The target is a tail assembly chaperone from Alphaproteobacteria, perhaps one domain of it, and the binder is a designed miniprotein of 74 residues.

Target sequence: MKFILTDIDRYWWPVVVRVPDPERAGRYLEQELEVFFEPESQDEAIARLEKSETLKTAREQIEHERQQLTDVVKGWRGVEDDDGNPFTFTADNFKRAINKSWFRQALYRAYRESLSGEEARLGN

Starting binder: SEREALKRELRALMKEFPGPEFLILRFAIPQALVELAEIEEADDEVPETLEELLAEIRELARRAREERRRRRAQ

Predicted complex (target, then binder):
């Protein structure tokens, strides 16, 4: 089979989020969405890691790590607001979403899975 | 403290796996260190999601060590 050179490094990927249950302390509800990933090239990934090693403050490191999500996540679907209306993917809405630790962790996990070449294991 | 021990473990793993072939592991470790820093600022407990990330990091390290052992056997 011939290798077909195409721009196939952009894809929708499933994300399972453990949302804190407002009714039961210490418990989670599992919710799903899909995100559109445009992954870093290997050179970009290496540069990001090298930059991370030069940062002097925790605040810089936190902002740098969160910037990775902004750089690689270019869309979402299956996201609703409290009223059940579509929650549109915008820079502001995404920034608000990733302020939540449980959402950031779900995105980081999904991204790592998408890069590993392994089949997604939903509901870990 | 337990959190300082976790930070030492994470930094030691970065040192053990320095190359670009460990990219997934090398991304996960700074994410865990950042999360630990945020928890310390908030004076919070370690959440289950961070415990799961730490477990994933250790599994990735285990796989990386196993692969290194396999290559030496050939």

The structures here are models, and whether each change strengthens or weakens binding is a computer prediction that no experiment has checked.

In the starting model, the binder lays its second helix along the target's helices, with a loop before it and its third helix alongside. Binder residues Leu23, Ile24 and Phe27 supply greasy contacts, reaching target residues such as Ala45, Leu49 and Leu115. Charged residues surround them: binder Arg26 pairs with target Glu53, binder Glu38 with target Arg66 and Arg104, and binder Glu48, Glu52 and Glu56 with target arginines. This design is the first baseline; a mutant that scores above it takes its place.

What happens when two second-helix residues change together, I24M and E38L? Ile24 touches target Arg112 and Leu115, while Glu38 rests on Ile62 and forms salt bridges with Arg66 and Arg104.

Prediction: the pair is harmless, scoring about level, so the baseline stays. Met24 keeps Leu115 and Leu38 keeps Ile62, while binder Glu56 gains a salt bridge with target Arg109. Preserved greasy contact may offset the lost charge pairs.

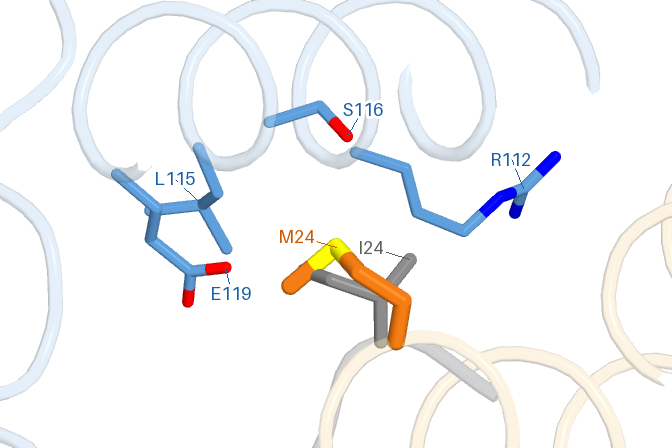
I24M in close-up, with the old side chain in gray, the new one in orange and target residues Arg112, Leu115, Ser116 and Glu119 in blue. Throughout, dashed lines are the polar contacts of just the one model drawn; the description keeps to bonds found in a majority of the models.

Can a large aromatic ring serve at position 26? The change is R26W, in the second helix, where Arg26 lies against target Leu49 and pairs with Glu53.

Prediction: the mutant is less likely to bind, by the model, and the baseline is kept. The new side chain's placement is too uncertain to describe. Tryptophan carries no charge to offer Glu53, which is one likely reason.

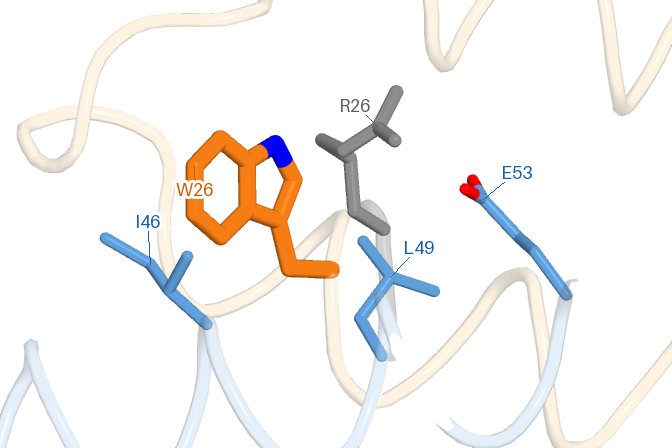
R26W in close-up, beside target residues Ile46, Leu49 and Glu53.

What if the charge at position 38 is reversed, with E38R? In the baseline, Glu38 touches target Ile62 and bridges to Arg66 and Arg104.

Prediction: harmful, so Glu38 remains. No new contacts can be read reliably, but an arginine here would probably be repelled by the target's two arginines.

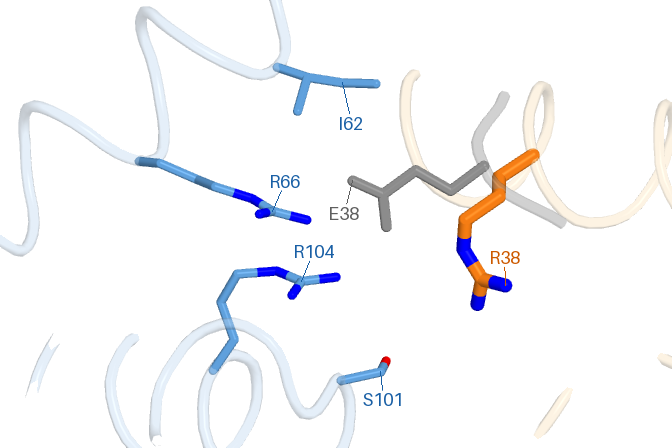
E38R in close-up, with target residues Ile62, Arg66, Ser101 and Arg104.

Does a bigger greasy side chain help on the third helix? The change is L53F; Leu53 only grazes target Arg112.

Prediction: helpful. The mutant scores above its parent and becomes the new baseline. Phe53 now lies firmly against Arg112, and its larger aromatic surface plausibly accounts for the fuller contact.

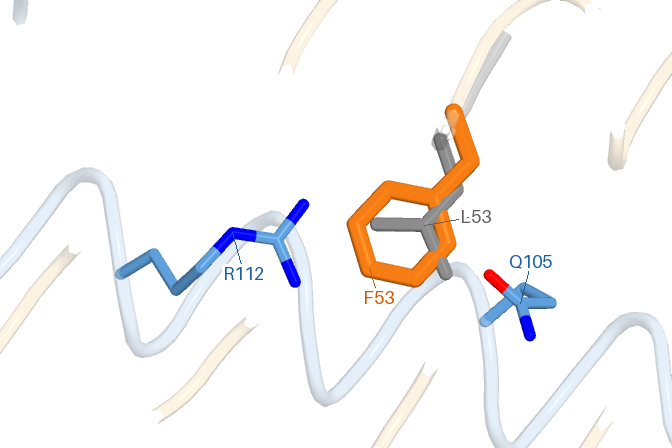
L53F in close-up, with target residues Gln105 and Arg112.

How much does charge matter farther along that helix, at R63E? Arg63 pairs with target Glu118 in the starting model, but in the current baseline it has no lasting contact.

Prediction: this mutant scores below the baseline, which stands. Glu63 has no lasting contact either, so the contacts explain little; a negative charge near Glu118 may be unfavorable.

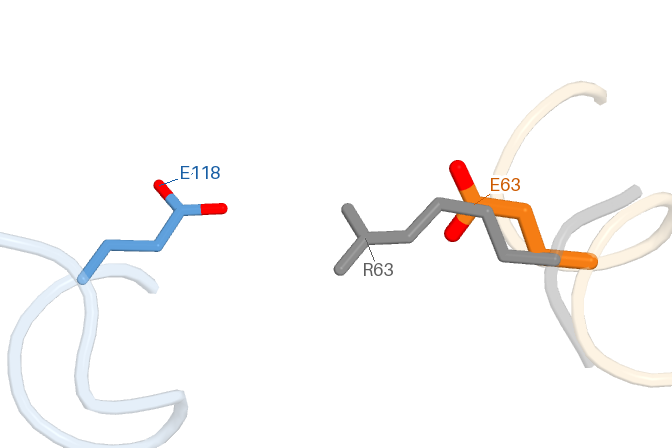
R63E in close-up, with target residue Glu118.

What follows from altering two neighbors of target Arg112 at once, Q31E and E56S? Gln31 sits against Tyr108 and hydrogen-bonds to Arg112, while Glu56 forms a salt bridge with that same arginine.

Prediction: strongly harmful, and the baseline is unchanged. The interface is modelled too loosely to list replacement contacts. Serine cannot supply the charge that Glu56 gives Arg112, though the two changes cannot be judged separately.

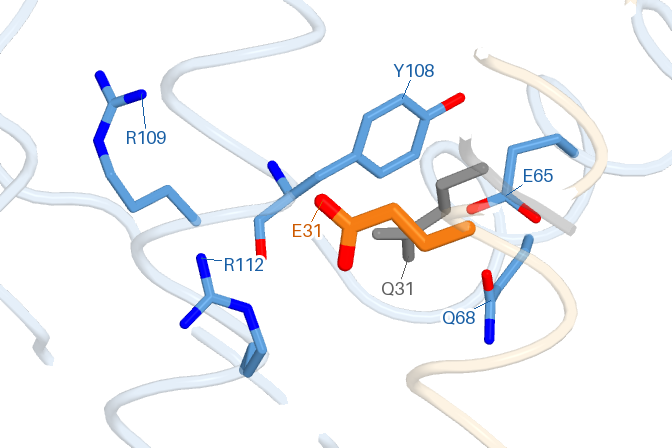
Q31E in close-up, with target residues Glu65, Gln68, Tyr108, Arg109 and Arg112.

Would two aromatic residues work side by side, as I24Y and R26W? Ile24 touches target Arg112 and Leu115; Arg26 contacts Leu49 and pairs with Glu53.

Prediction: the double mutant is far less likely to bind, by the model, so neither change is carried forward. Its new contacts are unclear. R26W also scores poorly alone, and losing the positive charge may again contribute; the share due to I24Y is unknown.

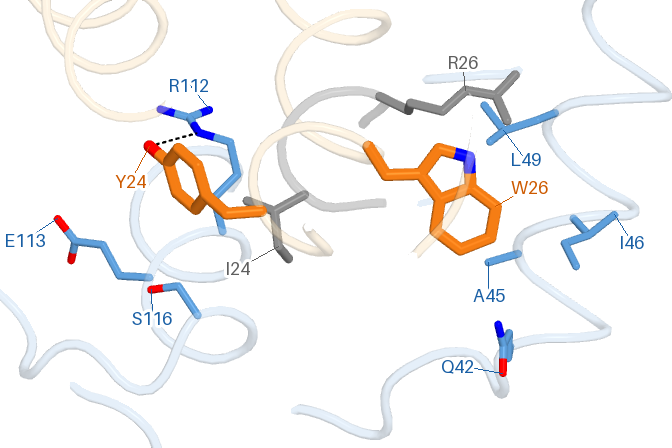
I24Y and R26W in close-up, with target residues Gln42, Ala45, Ile46, Leu49, Arg112, Glu113 and Ser116.

And two new positive charges, P20K and E38R? Pro20, in the loop before the second helix, makes slight contact with target Ile46. Glu38 touches Ile62 and bridges to Arg66 and Arg104.

Prediction: harmful by a wide margin; the baseline holds. Neither new side chain settles in a dependable position. Repulsion between Arg38 and the target's arginines is a likely factor, as E38R is unfavorable by itself, but P20K is not isolated here.

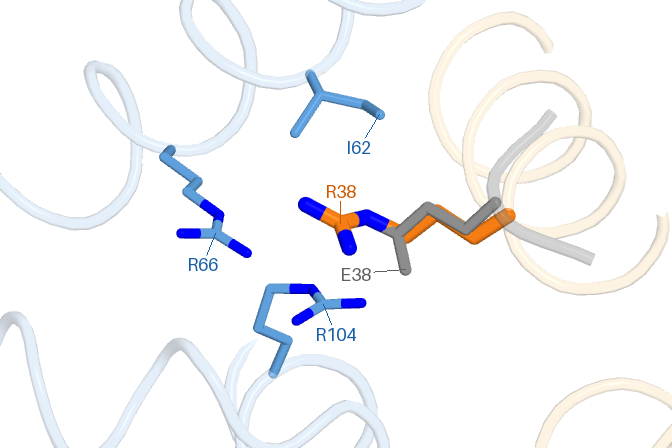
E38R in close-up, with target residues Ile62, Arg66 and Arg104.

Is the aromatic ring at position 27 worth keeping? F27M swaps it for a slimmer, still greasy chain. Phe27 lies against target Ala45.

Prediction: very helpful. This mutant scores far above the baseline and replaces it. Met27 reaches target Tyr111 and Leu115 instead of Ala45, perhaps because a slender nonpolar chain fits between them more easily than a ring.

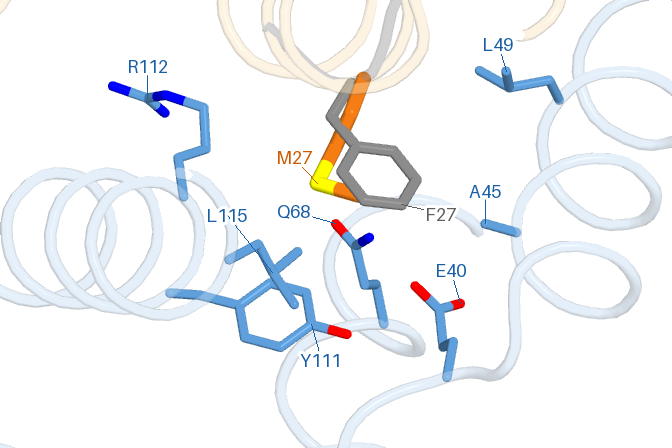
F27M in close-up, with target residues Glu40, Ala45, Leu49, Gln68, Tyr111, Arg112 and Leu115.

Can proline stand in the middle of the second helix, as E35P? Glu35 forms a salt bridge with target Arg104 and both touches and hydrogen-bonds to Gln105.

Prediction: the change is severely harmful, and Glu35 stays in the baseline. Pro35 has no lasting target contact, although binder Glu56 now touches target Arg109. Proline is a poor fit inside a helix and lacks glutamate's polar group, a probable cause of the loss.

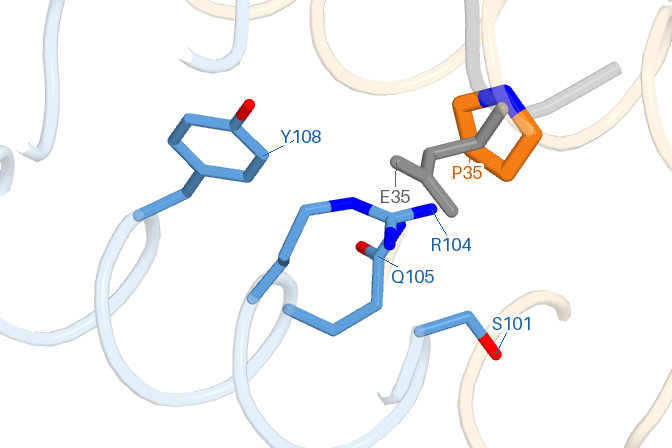
E35P in close-up, with target residues Ser101, Arg104, Gln105 and Tyr108.

What if one site loses its side chain while another gains a bulky one, R26G with E48W? Arg26 now has only light contact with target Leu49 and Glu53; Glu48, on the third helix, pairs with Arg18.

Prediction: the mutant scores far below the baseline, which survives. Its new contacts cannot be assigned. Both changes remove charges that could face opposite charges on the target, but the blame cannot be divided between them.

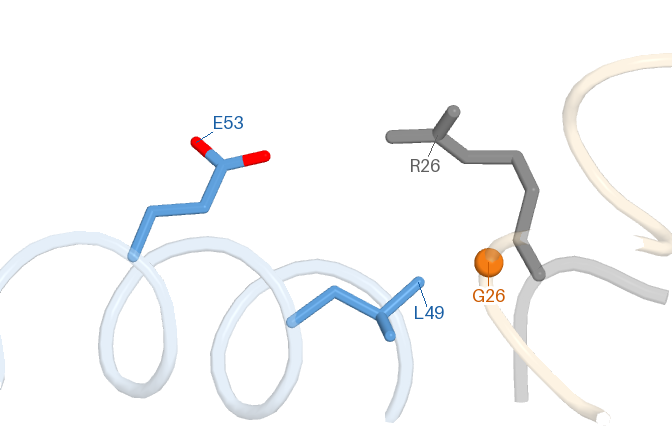
R26G in close-up, laid onto the earlier design's pose, with target residues Leu49 and Glu53.

Does the loop tolerate a long charged side chain, P20R? Pro20 brushes target Gln42 and Ile46.

Prediction: highly unfavorable, so the proline remains. Where Arg20 would settle is unclear. A large charged group is probably a poor partner for greasy Ile46.

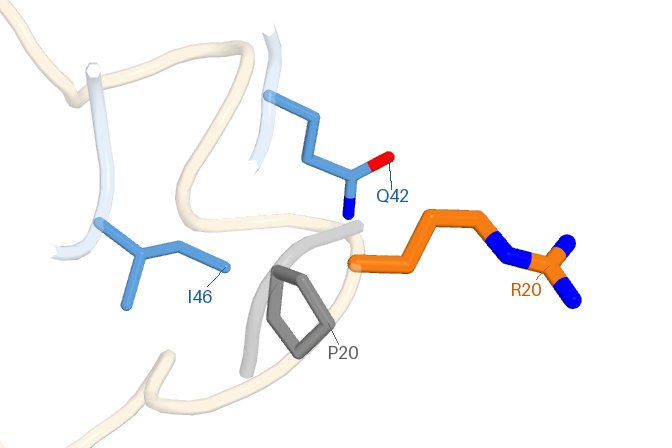
P20R in close-up, with target residues Gln42 and Ile46.

Is the negative charge at position 35 needed? E35Q removes it, and E59R arrives with it on the third helix. Glu35 bridges to target Arg104 and contacts Gln105, also by a hydrogen bond; Glu59 has no lasting target contact.

Prediction: helpful, and the pair enters the baseline. Gln35 still rests on Gln105 but loses the Arg104 bridge, and Arg59 touches nothing consistently. Contacts from binder Ala28 to Arg112 and Glu48 to Arg18 also fade. The contacts therefore do not explain the gain, nor show which change brings it.

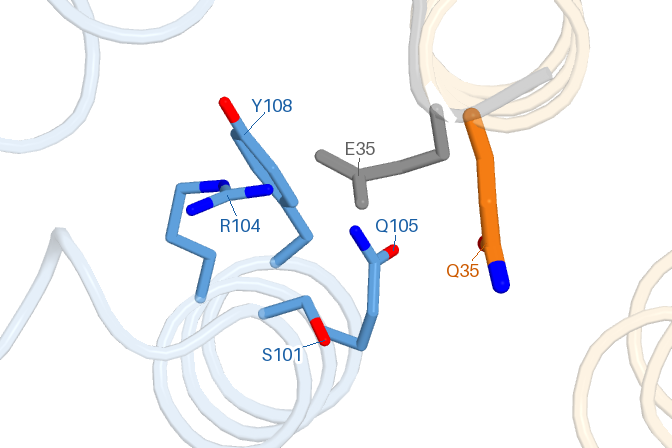
E35Q in close-up, with target residues Ser101, Arg104, Gln105 and Tyr108.

Can tyrosines take over both positions in Q35Y and E38Y? Gln35 lies on target Gln105, and Glu38 touches Ile62 while bridging to Arg104.

Prediction: far less likely to bind, by the model; the baseline persists. Tyr35 keeps Gln105, but Tyr38 holds no lasting contact. Binder Leu23 gains Leu49, while Met27 loses Leu115 and Gln31 loses a hydrogen bond to Gln68. The missing charge at position 38 may matter, though the changes are not separated.

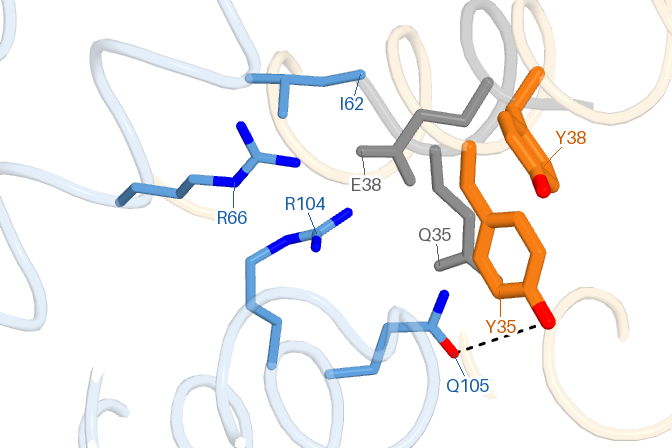
Q35Y and E38Y in close-up, with target residues Ile62, Arg66, Arg104 and Gln105.

What do a conservative swap and a larger greasy residue do together, R26K and A37L? Arg26 pairs with target Glu53, and Ala37 only skims Ala58 and Ile62.

Prediction: the double mutant scores above the baseline and succeeds it. Lys26 lies along Leu49, while Leu37 covers Ala58, Gln61 and Ile62. Binder Leu23 shifts from Ala45 to Ile46, and Pro30 meets Glu65. Leucine's added nonpolar surface probably helps, but the two changes are untested apart.

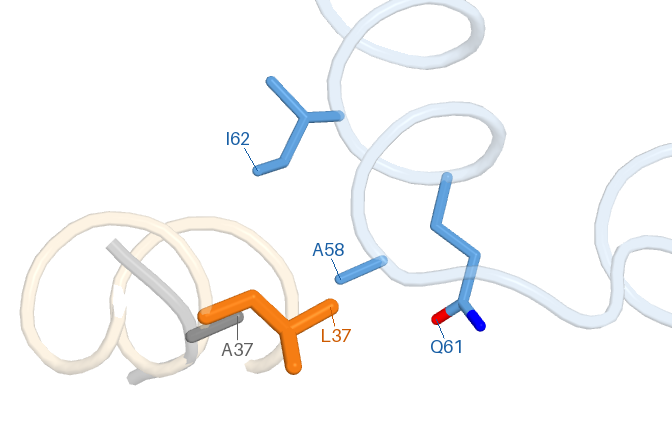
A37L in close-up, with target residues Ala58, Gln61 and Ile62.

Could more polar side chains suit the start of the second helix, as L23R and A28T? Leu23 rests on target Ile46, and Ala28 lightly meets Arg112.

Prediction: very harmful, leaving the baseline in place. Arg23 touches Gln42 rather than Ile46, and Thr28 sits against Arg112. Replacing a greasy contact with a charged chain is a plausible cause, although A28T could contribute.

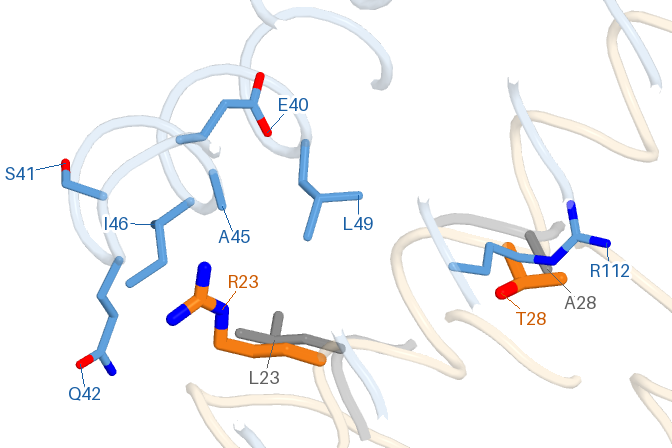
L23R and A28T in close-up, with target residues Glu40, Ser41, Gln42, Ala45, Ile46, Leu49 and Arg112.

The best design overall is therefore the baseline carrying L53F, F27M, E35Q, E59R, R26K and A37L, predicted to be far better than the start.

Final binder: SEREALKRELRALMKEFPGPEFLILKMAIPQALVQLLEIEEADDEVPETLEEFLAEIRRLARRAREERRRRRAQ

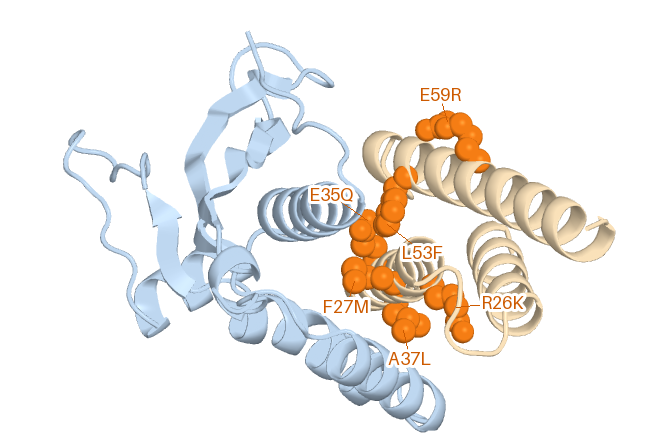
The whole final complex, with the target in pale blue, the binder in pale orange and the side chains that differ from the start as orange spheres.

What does this target want from a binder? The predictions favor a second helix with a greasy face: leucine at 23, isoleucine at 24 and methionine at 27 to meet target Ile46, Leu115 and Tyr111, with leucine at 37 over Ala58 and Ile62. Compact proline suits position 20; arginine there is strongly disfavored. At position 26, a long, positively charged chain seems best near Leu49 and Glu53, since tryptophan scores worse alone and glycine fares badly in a pair.

Around the target's arginines, the modelled contacts favor glutamate at 38, 52 and 56, with phenylalanine at 53 against Arg112. Position 38 should not become arginine, though leucine is tolerated alongside I24M. Position 35 accepts glutamine, in company with E59R, but not proline. Gln31 bonds to Gln68 and Arg112 in the final model, and its one replacement fails only in combination, so keeping it is a cautious choice.